# Reading a nanobody interface on a DUF4440 protein

The surface this nanobody covers, on a DUF4440 domain-containing protein from Burkholderiales, runs from a helix and its adjoining loop across neighbouring β-strands. It mixes charged side chains, hydrophobic patches and exposed backbone.

Target sequence: MAEPLQNVTALPSDLLAAMQARRQALLQMDLERIAPLLDESLRYTHSNGACEDKAGYLAALRRGDYRYHAIDEQPVQAWPLGDGFWTTGEVRMQAIVHGRERHMHNRFLGVWRRTPTGLCLAAYCATPLAAR

Starting nanobody: QVQLQESGGGLVQAGGSLRLSCAASGRTFSTLSLGWYRQAPGKERELVATINSRGYPLYADSVRGRFTIARDNAKNTVYLQMNSLNPEDTAVYYCNARQLTENWSGPPTYWGQGTQVTVSS

The two are predicted to dock like this:
Amino acid sequence: MAEPLQNVTALPSDLLAAMQARRQALLQMDLERIAPLLDESLRYTHSNGACEDKAGYLAALRRGDYRYHAIDEQPVQAWPLGDGFWTTGEVRMQAIVHGRERHMHNRFLGVWRRTPTGLCLAAYCATPLAAR
Amino acid sequence: QVQLQESGGGLVQAGGSLRLSCAASGRTFSTLSLGWYRQAPGKERELVATINSRGYPLYADSVRGRFTIARDNAKNTVYLQMNSLNPEDTAVYYCNARQLTENWSGPPTYWGQGTQVTVSS
């Protein structure tokens, strides 16, 4: 039986740092900082079901398909997975998506794999939460 | 609070150019995401262009290649250079500013009063 690493009060510091680095890089559109946080085997599934590999995801960001203005990830739970982690939680976002203003509230599942350079996101899946 | 004031609108013939300016006062300009939106009579306000604090622009498909957004952090000003204007670009153009945030209870969005652009055929 695996308990959450903590009841949302004490996630591992390297995981927290990686998640924050990803959020900050997305908010700034800093592709040089986003790319090393993504595993080469990345499968990123958006809340509409579209799925991208690493190259496709970076290309979508570069061409402006997603421009984030707010990313608020809470609550977050994490579980060990080998020497990495899988994560679940909720995220609220304000973004321009394919040229339209969007306010999104999703449940996510993420997988962070440990590599020689640190934790990298290897899988991500977002599911929209019910309309409020 | 951030206050935004647009200028540079007016009447122009099709094929012509205009440059809009938006001066900001208040909070630190360099951390804001800035943008231009427009609203034609009877239509919803729509995105024209944005530029984030790192200078990455984003354009609506209808203006890509014709319009250029730029920011000057020293002057607290964002510009929209509009080239090859056509009558469908006729609208009130609004400056917009937004703080980027990791918190949903984050900062508000700010709007200017708007400047009219009219493109005659």

Numbering is sequential along each chain, not an antibody scheme. The binder's CDR2 loop lies against target Q28, M29, D30 and R67, while CDR3 stretches from the helix to the strand containing target H69–D72.

Every structure here is computed, and every effect on binding is a prediction rather than a measurement. Each variant is compared with the baseline, the best design up to that point. Mutations are always in the binder.

## R54Q + L100I

Binder R54 packs against target Q28 and D30, forming a salt bridge with the latter, while binder L100 rests on target L27 and H69. The double mutant is predicted to bind far worse. It has no reliable pose, so its contacts are unknown. Losing the charge or moving leucine's branch nearer the backbone could each be responsible.

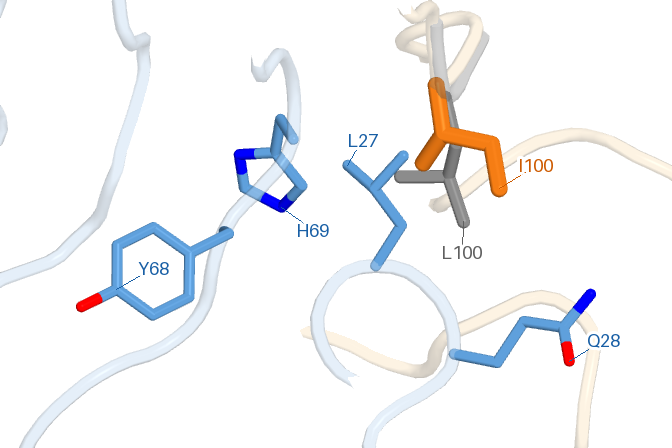
L100I beside target L27, Q28, Y68 and H69, with the old side chain gray, the new one orange and target residues blue. Only one of the repeated predictions is pictured each time, with dashes for its possible hydrogen bonds; the text goes by what most predictions agree on, which may be fewer bonds.

## L58T

In CDR2, L58 lies against target G64, R67 and I96. Threonine here is expected to reduce affinity. The model cannot place this variant with confidence, but a polar hydroxyl plausibly suits the site poorly, since isoleucine and the stem of arginine offer hydrocarbon surface.

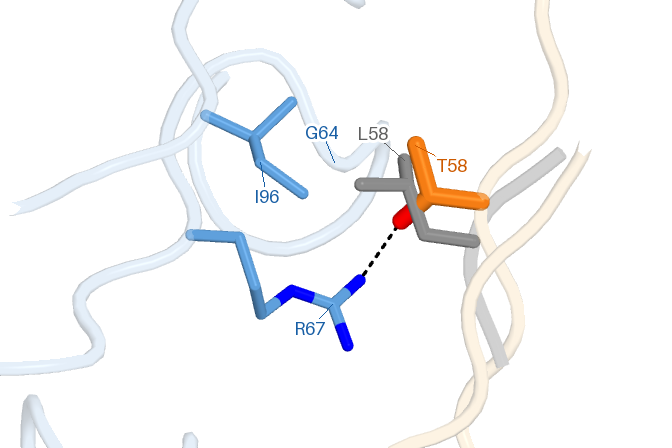
L58T with target G64, R67 and I96.

## N52Y + L58E

Binder N52 hydrogen-bonds to the backbone of target Q28, and L58 covers the patch just described. Predicted affinity decreases sharply, and no trustworthy pose emerges. Tyrosine may be too bulky for asparagine's place, and glutamate may pay for burying its charge near target I96, even with R67 close by.

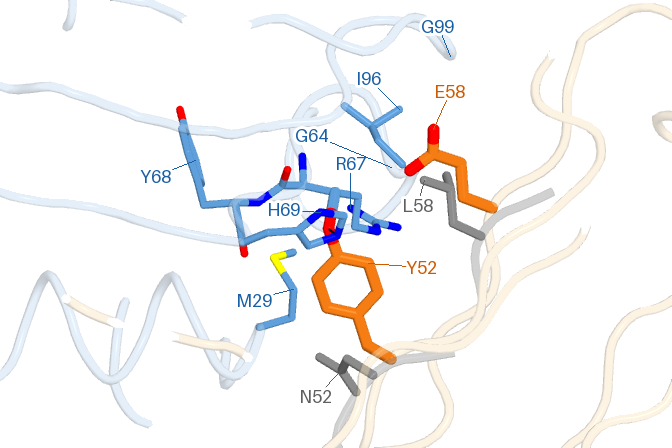
N52Y + L58E among target residues including M29, G64, R67 and I96.

## E102P + W104Y

Binder E102 reaches the target helix, making a salt bridge with R23 and a hydrogen bond with Q24. Binder W104 spreads over target A70, D72, R92, M93, Q94 and H103. This variant scores below the baseline, with its placement uncertain. Proline removes the charge and restricts the backbone, a possible cause, although tyrosine's share is unknown.

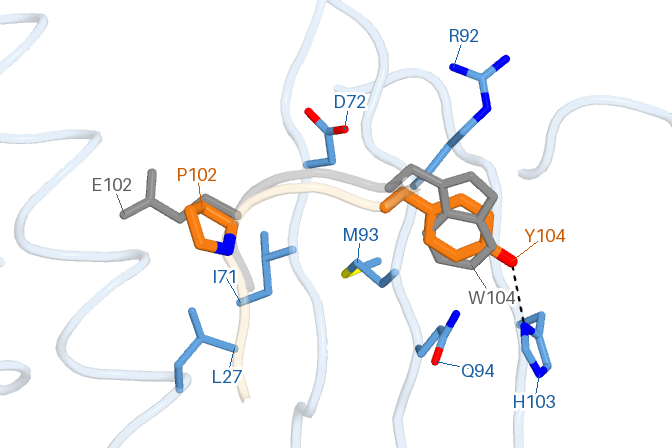
E102P + W104Y near target residues including L27, D72, R92 and Q94.

## S53T

Binder S53 forms a hydrogen bond with target Q28. With threonine, the modelled interface improves, and S53T joins the baseline. The bond persists and no new contact explains the gain. Perhaps the branched side chain steadies the loop while keeping the useful hydroxyl.

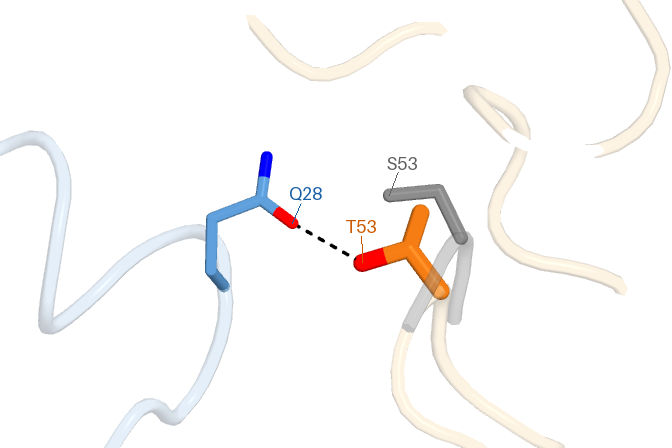
S53T next to target Q28.

## T101S

Binder T101 pairs its backbone with target H69 and I71, much like an added β-strand, and packs on A70. Serine is predicted to bind worse. The backbone bonds survive, but the A70 packing goes, as does binder E102's packing on target R23. Threonine's methyl group probably helps seat this stretch of CDR3.

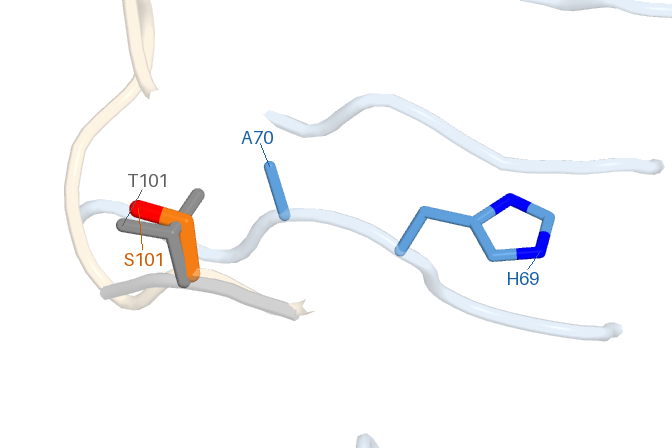
T101S with target H69 and A70.

## W104I + P107A

In the current baseline, W104 covers target A70, D72, R92, M93 and Q94, with a backbone hydrogen bond to D72. Binder P107 also leans on Q94. Together these mutations are expected to enhance affinity greatly, and both are carried forward.

I104 keeps the same partners and backbone bond, while A107 only grazes target A70 and Q94. A compact hydrophobic group may fit the strand surface more easily, or removing proline may relax the loop. Neither mutation is tested alone, so neither can take the credit.

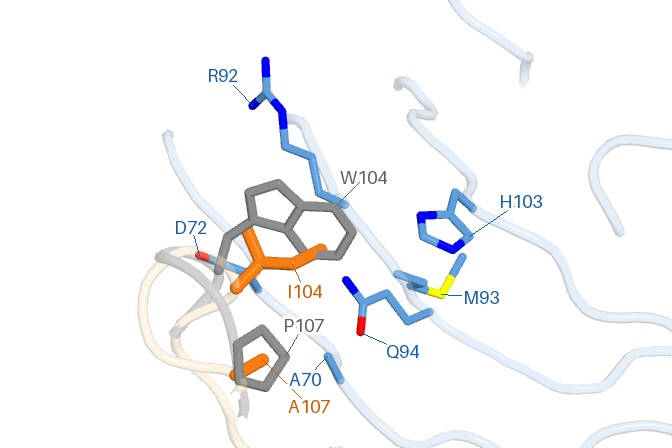
W104I + P107A over target A70, D72, R92, M93, Q94 and H103.

## P57Y + L58M

Binder P57 now only brushes target R67, beside L58 on its G64, R67 and I96 patch. The modelled interface deteriorates badly. Y57 gains little contact, and M58 keeps G64 and I96 but stops packing on R67.

Binder Y56 also loses its backbone bond to target R67, and binder L100 and I104 come off target L27 and A70, respectively. Such scattered losses suggest that the whole binder sits less well.

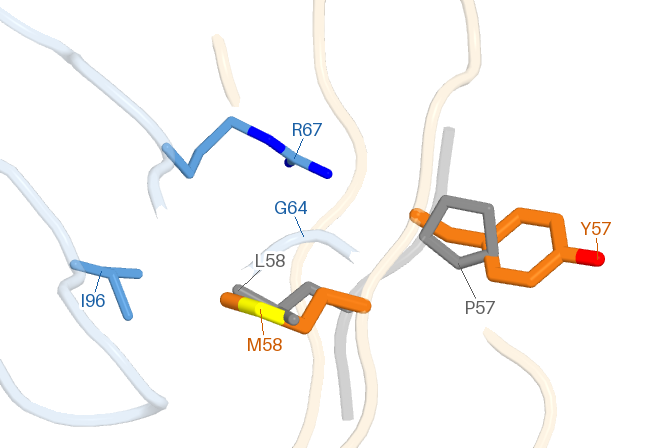
P57Y + L58M beside target G64, R67 and I96.

## T101N

This mutation returns to the threonine that pairs with the target strand and touches A70. Predicted affinity decreases. As with serine, the backbone bonds remain and the A70 packing disappears, this time for binder I104 too. Both replacements lack threonine's methyl group and the β-branching that favors an extended backbone, which may explain their similar results.

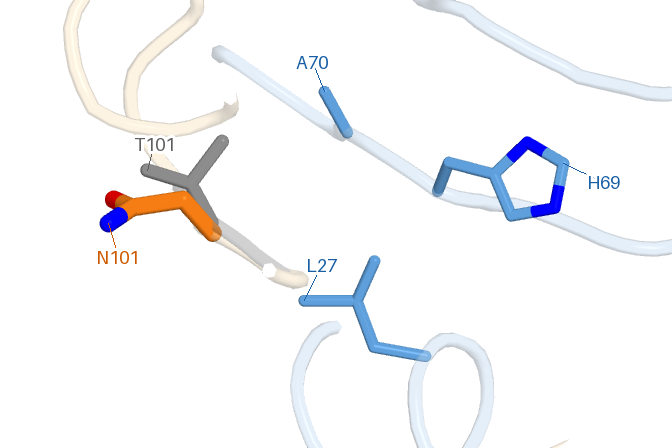
T101N with target L27, H69 and A70.

## Q99H

Binder Q99 makes only glancing contact with target H69. Histidine scores far below the baseline and yields no dependable pose. So little contact cannot explain the drop. The ring might disturb the shape of CDR3 between binder R98 and L100, both of which engage the target.

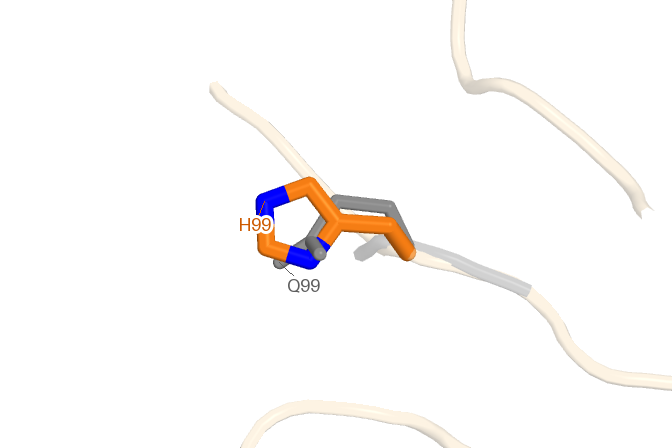
Q99H laid onto the earlier design's pose, with no target residue close enough to draw.

## R98Y

Binder R98 packs on target H69 and forms a salt bridge with target E101. Tyrosine is expected to reduce affinity severely, and the model finds no convincing placement. An aromatic ring could in principle lie against histidine, but it offers no positive charge to the glutamate, which is the likely problem.

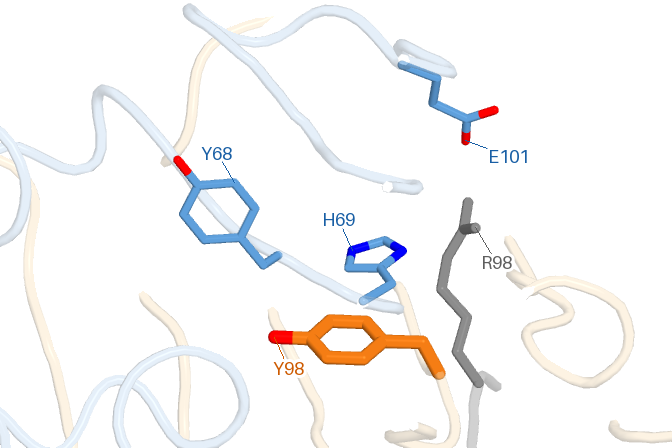
R98Y near target Y68, H69 and E101.

## P57M + R98E

Here the proline that skims target R67 changes along with the arginine that pairs with target E101. The variant is predicted to bind much worse, again without a reliable pose. Glutamate would set one negative charge against another, though M57 may contribute as well.

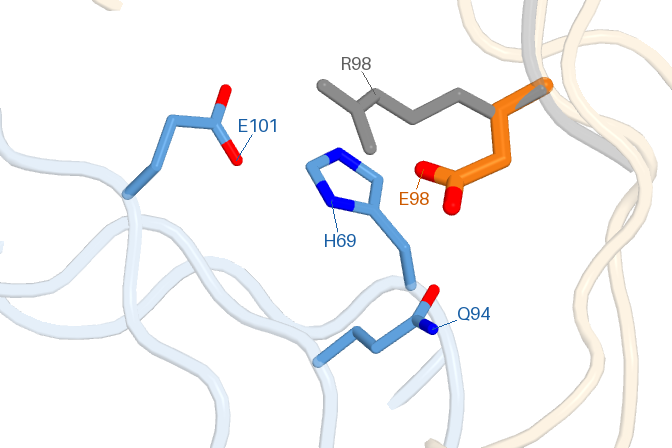
R98E laid onto the earlier design's pose, with target H69, Q94 and E101.

## P57D + R98S

The same binder positions, facing target R67 and target H69 and E101, now receive small polar residues. Predicted affinity falls steeply. D57 finds no stable partner, and S98 still touches H69 but cannot form the salt bridge. Binder Y37 loses its hydrogen bond to target E101, and binder Y56 and L58 lose their holds on target R67 and I96, respectively.

New contacts, including a salt bridge from binder E44 to target R100, apparently fail to compensate. Every replacement of R98 removes its positive charge, suggesting that the pairing with E101 matters.

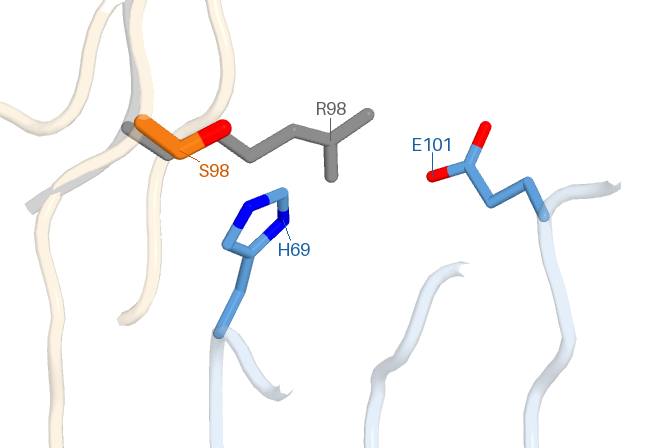
R98S with target H69 and E101.

## N103R

Binder N103 sits at the fringe of the interface, just touching target D72. Arginine leaves predicted affinity essentially unchanged, and the baseline keeps asparagine. R103 also just touches D72, without a salt bridge, while binder I104 loses its packing on target A70. Nearby opposite charges need not pair, perhaps because water solvates them well.

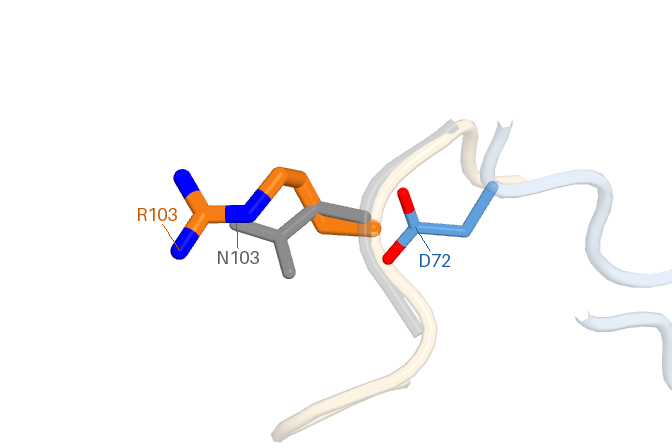
N103R beside target D72.

## Y56Q

Binder Y56 packs on target M29 and uses its backbone to hydrogen-bond with R67. Glutamine scores above the baseline and is carried forward. Q56 preserves both interactions and adds a hydrogen bond to the M29 backbone. Its flexible stem can still cover the methionine while its amide reaches a polar partner, which probably accounts for the gain.

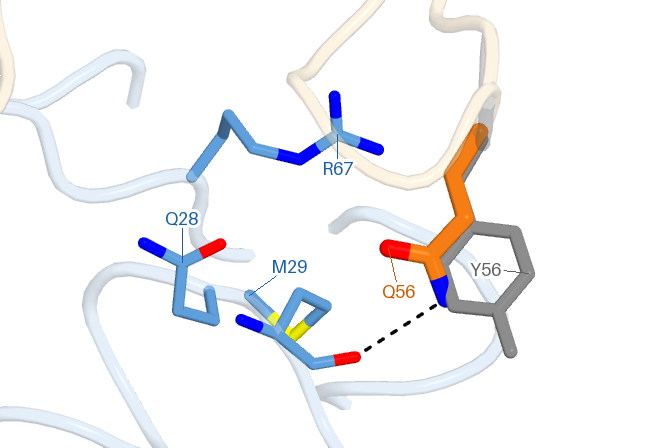
Y56Q with target Q28, M29 and R67.

## T50Q + P57V

Binder T50 lightly touches target R67 and I96, and P57 lightly touches R67. The modelled interface deteriorates greatly. The pose shifts, with Q50 packing on target M29 and R67 and hydrogen-bonding to R67 and the Q28 backbone. V57 has no lasting contact.

Meanwhile, framework residue Y37 trades target E101 for I96, and framework L47 moves from I96 to R67. The longer glutamine may win its contacts by displacing the binder, or losing proline may reshape CDR2.

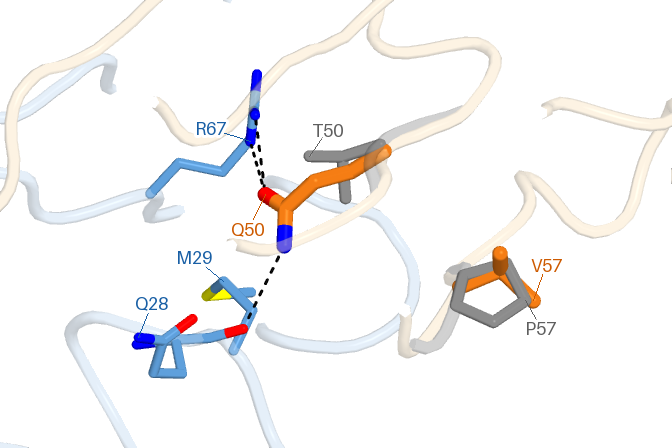
T50Q + P57V near target Q28, M29 and R67, with the old binder laid onto the new pose.

## L58V

This mutation shortens the leucine resting on target G64, R67 and I96. The variant scores about level with the baseline, so leucine stays. V58 keeps G64 and R67 but no longer packs on I96, and binder Q56 loses its backbone bond to R67. Valine resembles threonine in shape, so the earlier L58T result, on a different baseline, more likely reflects polarity than size.

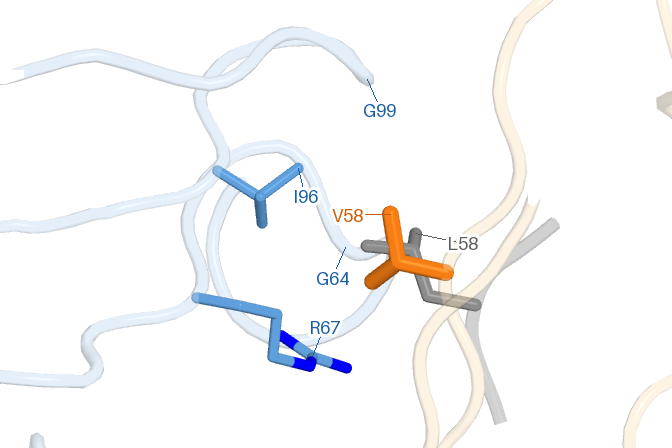
L58V with target G64, R67, I96 and G99.

## L58A

Alanine trims the same leucine, on target G64, R67 and I96, to a methyl group. This is expected to reduce affinity. A58 retains only a faint contact with R67. The patch seems to need a nonpolar side chain with at least valine's bulk.

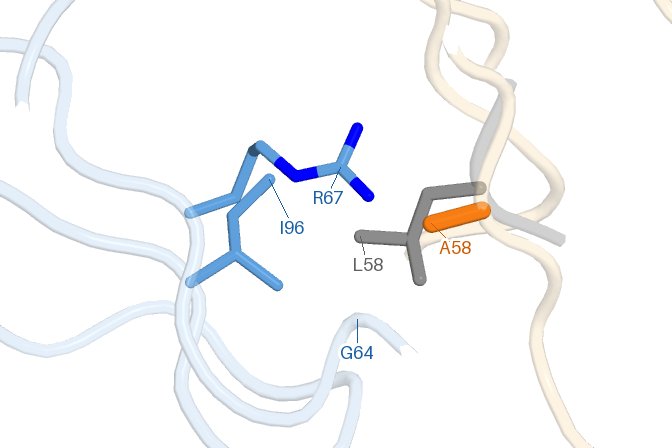
L58A with target G64, R67 and I96.

## The resulting design

The best design carries S53T + Y56Q + W104I + P107A. It is predicted to bind far better than the starting nanobody, and its interface is modelled with confidence.

Final nanobody: QVQLQESGGGLVQAGGSLRLSCAASGRTFSTLSLGWYRQAPGKERELVATINTRGQPLYADSVRGRFTIARDNAKNTVYLQMNSLNPEDTAVYYCNARQLTENISGAPTYWGQGTQVTVSS

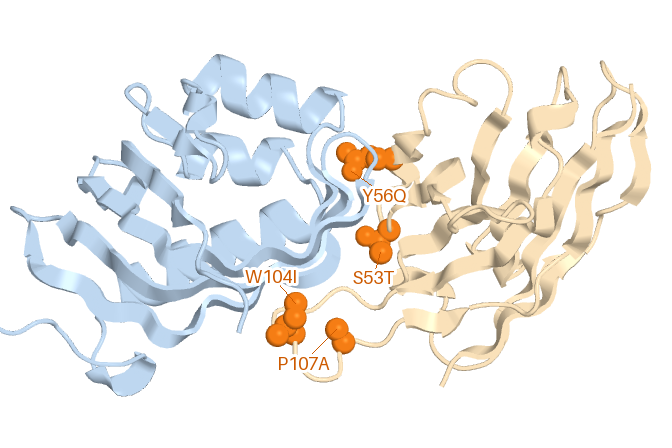
The final complex, with the target pale blue, the binder pale orange and side chains that differ from the start as orange spheres.

## What this target wants from a binder

In CDR3, the predictions favor arginine at 98 facing target E101, and threonine at 101, which packs on target A70 while its backbone pairs with the strand. They also favor compact, hydrophobic I104 on the target's strands, in combination with A107. Binder L100 covers target L27 and H69, and binder E102 pairs with target R23, though these are only ever changed alongside other residues.

In CDR2, they favor threonine at 53 bonding to target Q28, glutamine at 56 reaching the M29 backbone, and leucine or valine at 58. Binder R54 keeps its salt bridge with target D30, while framework Y37 and L47 hold target E101 and I96.

The predictions argue against removing the charge at binder 98, putting serine or asparagine at 101, or making 58 polar or tiny. Lightly contacting positions also deserve care: Q99H scores far below the baseline, as does every variant replacing P57, although each of the latter carries a second mutation. New contacts appear most useful when they leave the existing pose intact.